Client: My target is a co-chaperone DjlA N-terminal domain-containing protein from a Deltaproteobacteria bacterium: MQIDNIQLMAIIMQVLGVDGNLTDDEIEAIEGEAMLLGIDDKGFKKVINLINKTEDAKDILKGIDAFDEKLFTMQEIYKVLHSKNKISKLEREAAEWIRESLKLSDKVAKRLETIVKKMKKLSSELDALYSQCKI

The starting binder is a nanobody: EVQLVESGGGLVQAGGFLRLSCELRGSIFDTLASAWFRQAPGKEREFVAGMGAFPVYAEFVKGRFTISRDNAKSTVYLQMSSLKPEDTAIYFCARLVIKRTGGRLSYFTYWGRGTQVTVSS

Here is the predicted structure of the unmutated complex.
Amino acid sequence: MQIDNIQLMAIIMQVLGVDGNLTDDEIEAIEGEAMLLGIDDKGFKKVINLINKTEDAKDILKGIDAFDEKLFTMQEIYKVLHSKNKISKLEREAAEWIRESLKLSDKVAKRLETIVKKMKKLSSELDALYSQCKI
Amino acid sequence: EVQLVESGGGLVQAGGFLRLSCELRGSIFDTLASAWFRQAPGKEREFVAGMGAFPVYAEFVKGRFTISRDNAKSTVYLQMSSLKPEDTAIYFCARLVIKRTGGRLSYFTYWGRGTQVTVSS
């Protein structure tokens, strides 16, 4: 599986910035995802350039054709959305537009989102256990 | 100095159309997203439409408005059709600029002064 990390970051930022505004939670999510994808300052500039150069909305998804690429794209979107306290209706609609445009089935995507939520819950439980040692 | 210059507002009959324009002037930063908001008297400012790479619309738009951009002109448009008296408001352009320098994220939303749209019955 080979997804362009510049492209993936651009897709995620479009979902988070969909209403032309960013919250502190969304800034934290952007910083975290950039770190995970290895996006440095030069890479971030490439991400913004890609967004600004896209004339046809579906072109931002160009080349994401294999099932595992589609799955990973949606996995990262759901992971970022669920890292926040609240997911807005507009963010949900943007994520749904991407799923439909990738032609990933609704059933697979719903199962994936459930898995992402469970992974977050387990990670939080583990973090809580480690925090008990601080005292 | 960075300015958003809105134009295209005015008085129009119900069922009519207008095209709003929002030109970014001055030093141009990388834009993550552009958006249109509106505010009717005595009401809170509400989201109308936004776009970065793809457009998003408030539900009340119901296919009547189209957001678009022309990157060569640094301009964002709102094509409005099937206008209703309920669309009467001041329409504001917003642009969210974001960049990362020295490992630090900076962002800022620029707002225009707004343009009046009045839809008569």

Where does it sit?

Consultant: On a mostly helical surface. Numbering each chain sequentially, without an antibody scheme, CDR1 meets target M13, Q14 and N52, while CDR2 reaches target Q14, L90 and W97. CDR3 covers the target's G20 to L22 loop and its hydrophobic I27, I30 and F44, flanked by acidic E31 and D41. Every structure and binding effect here comes from computation, with no experiment behind it.

Client: Binder T31, in CDR1, has a backbone hydrogen bond to target N52. What does T31H do?

Consultant: Predicted affinity falls. The variant cannot be placed reliably on the target, so there are no contacts to explain why.

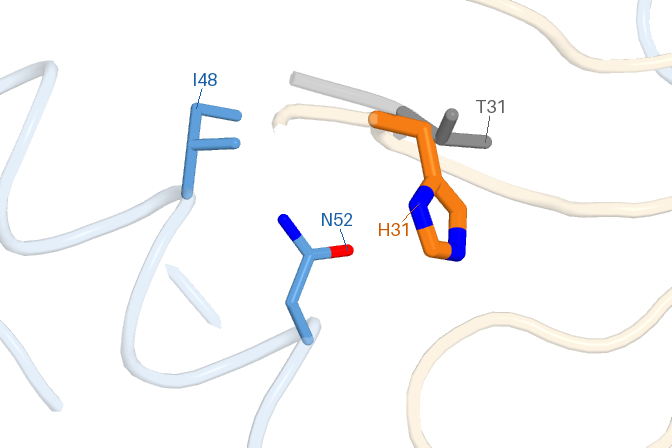
T31H beside target I48 and N52, with the old side chain gray, the new one orange and target residues blue. In every panel, a dashed line is a polar contact in that particular model; the description keeps to bonds found in a majority of the models.

Client: In CDR3, L105 rests against target I27, I30, E31 and F44. What about L105W?

Consultant: The prediction is essentially unchanged. Tryptophan keeps only F44, and binder G102 and G103 lose their backbone bonds to target D41. A new contact between binder V56 and target A94 may partly compensate.

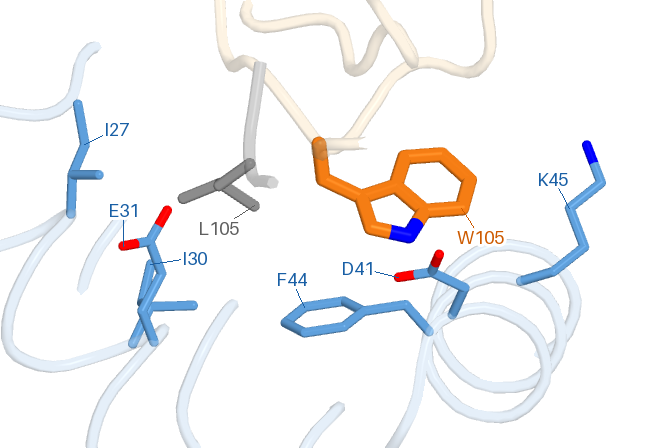
L105W among target I27, I30, E31, D41, F44 and K45.

Client: Binder I98, also in CDR3, touches target M13, F44 and I48. And I98Y?

Consultant: It is predicted to bind far worse, with no dependable pose. A large ring with a polar tip probably fits poorly among those hydrophobic side chains.

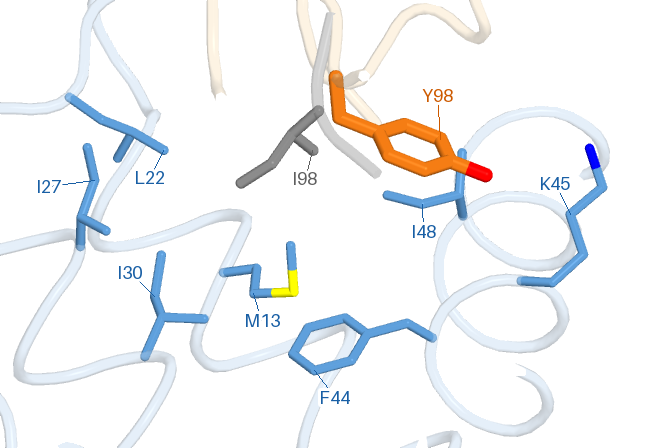
I98Y with target residues including M13, F44 and I48.

Client: Back at binder T31 and its backbone bond to target N52, how does T31V fare?

Consultant: Predicted affinity holds level, so the starting design stays. The bond survives, and binder D30 gains a salt bridge to target K45, while binder R69 stops packing against target N52.

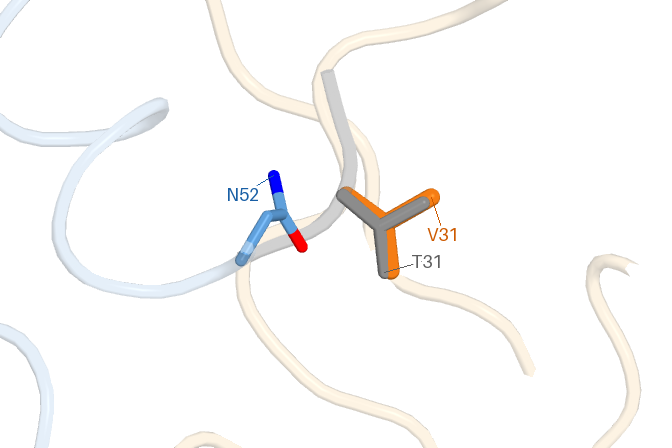
T31V next to target N52.

Client: What if I98L puts leucine where binder I98 meets target M13, F44 and I48?

Consultant: The predicted effect is negative, and the pose is uncertain. Leucine matches isoleucine in size and hydrophobicity, which suggests that branching matters here.

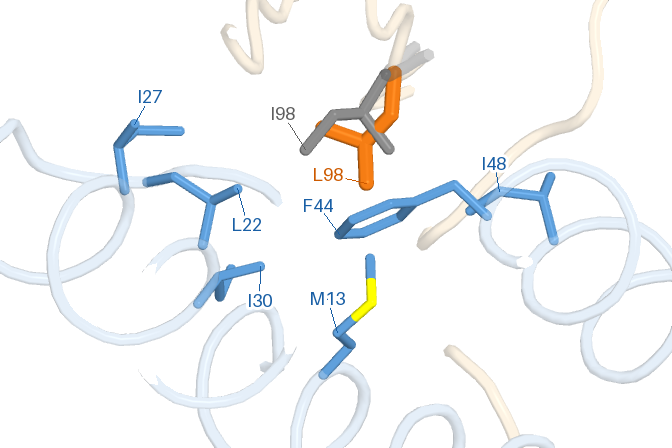
I98L amid target M13, L22, I27, I30, F44 and I48.

Client: And T31I, at the threonine whose backbone bonds to target N52?

Consultant: Predicted affinity rises, making this the best design so far. The bond remains, binder D30 pairs with target K45, and binder R69 loses its packing on N52. Valine produces the same changes without the benefit, so the contacts don't explain isoleucine's advantage.

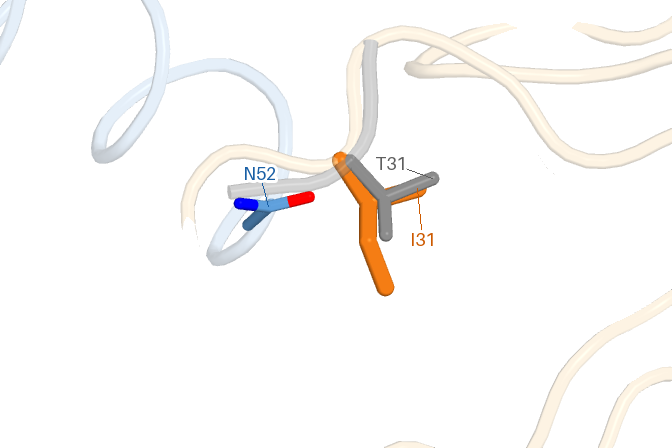
T31I next to target N52.

Client: With T31I carried forward, binder I98 still touches target M13, F44 and I48. What does I98S do?

Consultant: Predicted affinity falls sharply, and no reliable pose emerges. Small, polar serine presumably leaves that hydrophobic surface poorly covered.

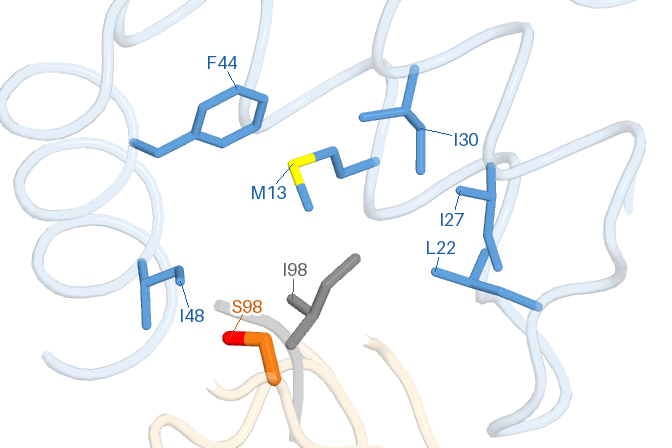
I98S with target residues including M13, F44 and I48.

Client: How does I98L handle those same neighbors with T31I present?

Consultant: It is again predicted to bind worse. Leucine keeps target F44 but trades M13 and I48 for L22, and binder D30 loses its salt bridge. Moving the branch point seems to redirect the side chain.

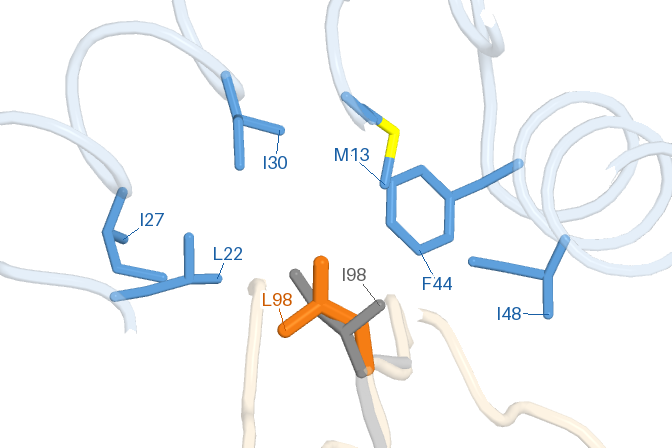
I98L amid target M13, L22, I27, I30, F44 and I48.

Client: In CDR2, A53 has a backbone bond to target Q14 and nestles against Q14, T54 and I60. What about A53K?

Consultant: The predicted effect is strongly negative, with no trustworthy placement. A long, charged side chain probably cannot fit where alanine's methyl sits.

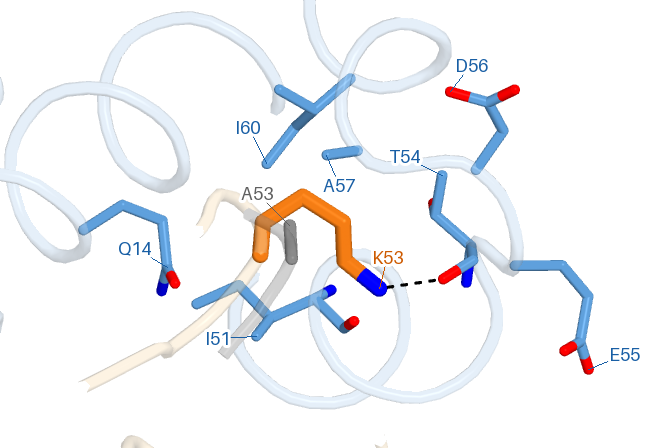
A53K with target residues including Q14, T54, A57 and I60.

Client: Binder L105 lies on target I27, I30, E31 and F44. What happens with L105Y?

Consultant: It is predicted to bind about as well, and isn't kept. Tyrosine retains those contacts, adding target A34 and a backbone bond to E31. However, binder I98 loses target I48 and binder D30 loses target K45, so gains and losses may cancel.

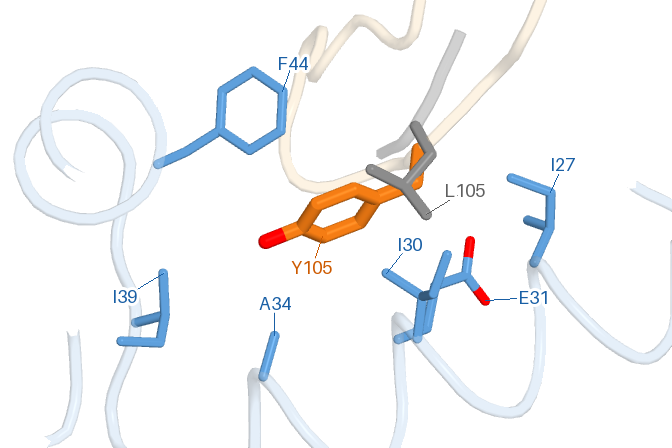
L105Y among target I27, I30, E31, A34, I39 and F44.

Client: F54 in CDR2 contacts target Q14, A57, A94, W97 and the target's own I98. And F54V?

Consultant: The variant is predicted to bind better, so T31I/F54V is the best design so far. Valine touches only Q14 and W97 but gains a backbone bond to Q14, while binder L32 loses its own. The smaller side chain may let the loop settle more comfortably, despite covering less surface.

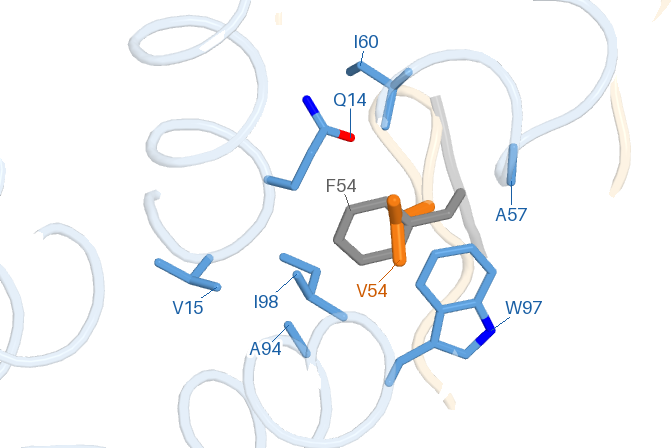
F54V with target residues including Q14, A57, A94 and W97.

Client: L96 in CDR3 lies along target G20, N21 and L22. What does L96I change?

Consultant: Predicted affinity hardly moves, and leucine stays. Isoleucine reaches only G20, a loss perhaps offset by a new hydrogen bond from binder Y107 to the backbone of target L22.

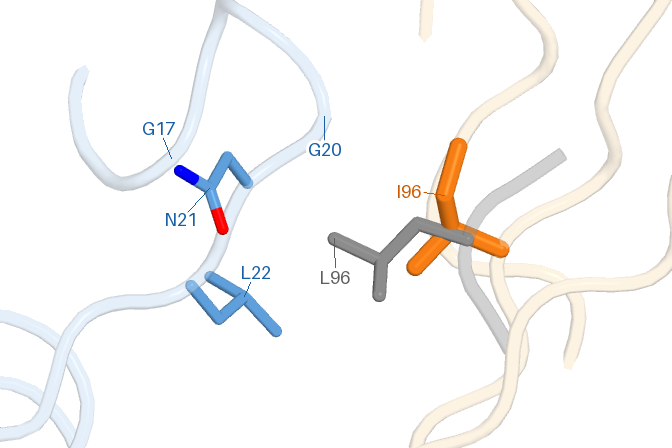
L96I beside target G17, G20, N21 and L22.

Client: G103 in CDR3 bonds through its backbone to target D41. How about G103W?

Consultant: Predicted affinity falls steeply. Tryptophan finds target M35, but the D41 bond disappears. The loop may need glycine's flexibility or small size to present its backbone to that carboxylate.

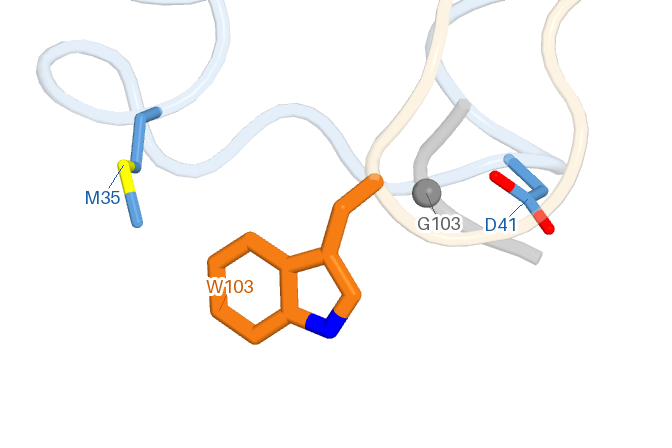
G103W with target M35 and D41.

Client: And G103K, replacing the same glycine bonded to target D41?

Consultant: It is predicted to bind worse. Lysine only grazes target E31 and D41, and the backbone bond is again lost. Opposite charge nearby apparently cannot replace a well-placed hydrogen bond.

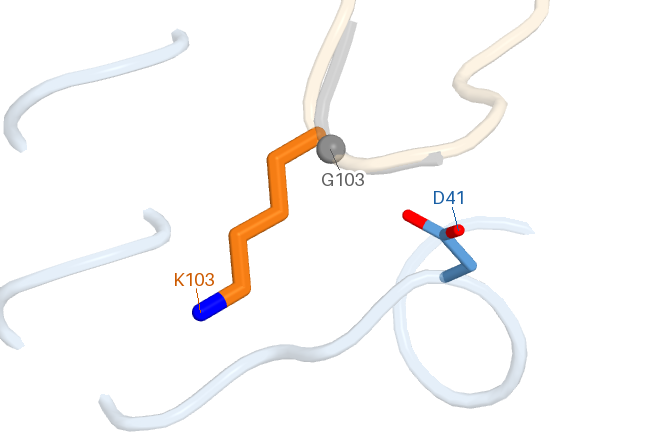
G103K beside target D41.

Client: T109 in CDR3 just brushes target G20. What does T109K do?

Consultant: The predicted effect is neutral, so threonine remains. Lysine hydrogen-bonds to target N21 and the G20 backbone, but binder L96 loses target N21 and L22, and binder Y107 leaves target I27. The new polar contacts seem to come at the cost of packing.

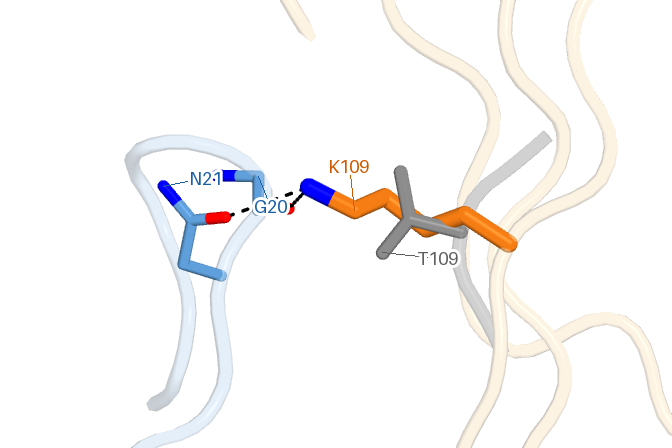
T109K beside target G20 and N21.

Client: In the T31I/F54V design, binder L105 still meets target I27, I30, E31 and F44. How does L105W fare here?

Consultant: The predicted effect is positive, giving a new best design so far. This time tryptophan keeps those neighbors and hydrogen-bonds to E31, while binder R100 gains a salt bridge to E31 and the glycine bonds to target D41 survive. Since this substitution is neutral in the starting design, the earlier changes may allow a pose that accommodates the ring.

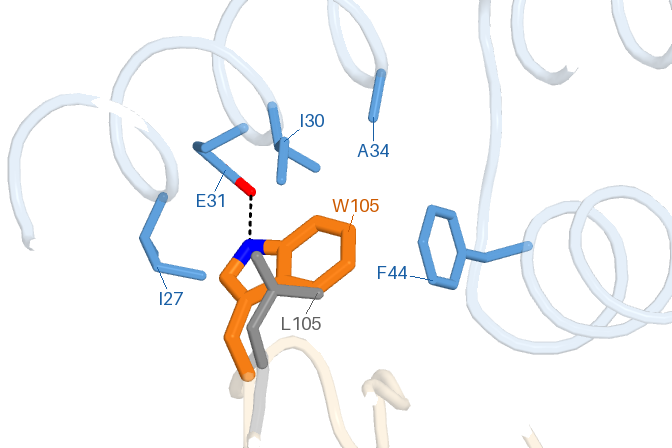
L105W among target I27, I30, E31, A34 and F44.

Client: R100 in CDR3 now forms salt bridges with target E31 and D41 and leans on F44. What about R100F?

Consultant: It is predicted to bind much worse. Phenylalanine merely rests against D41, the salt bridges vanish, and binder G102 and G103 lose their bonds to D41. Arginine likely both complements the acidic patch and holds the loop in position.

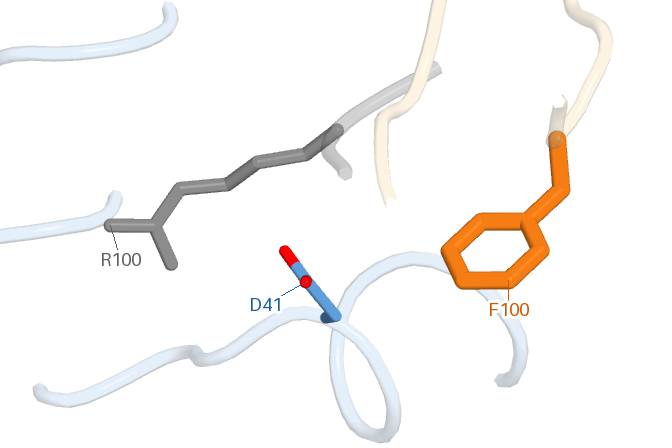
R100F beside target D41, with the old binder laid onto the new pose.

Client: Which design is best overall?

Consultant: T31I/F54V/L105W, which has a confidently modelled interface and is predicted to bind far better than the start: EVQLVESGGGLVQAGGFLRLSCELRGSIFDILASAWFRQAPGKEREFVAGMGAVPVYAEFVKGRFTISRDNAKSTVYLQMSSLKPEDTAIYFCARLVIKRTGGRWSYFTYWGRGTQVTVSS

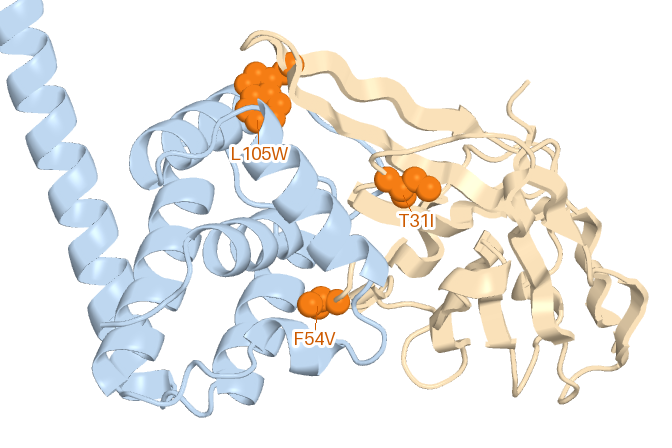
The whole final complex, with the target pale blue, the binder pale orange and the side chains of T31I/F54V/L105W as orange spheres.

Client: What does this target want from a binder?

Consultant: The predictions favor a CDR3 that covers the hydrophobic patch around target F44 while satisfying the acids beside it. On the binder, that means isoleucine at 98, arginine at 100, glycine at 103 and, alongside the other retained substitutions, tryptophan at 105. In the other loops, they favor isoleucine at 31, with its backbone bond to target N52, and compact alanine and valine at 53 and 54, with backbone bonds to target Q14.

They disfavor histidine at binder position 31, lysine at 53, long or bulky side chains at 103, an aromatic in place of R100, and even the conservative leucine at 98. Extra contacts, as with L105Y or T109K, bring no predicted gain in variants that give up others nearby.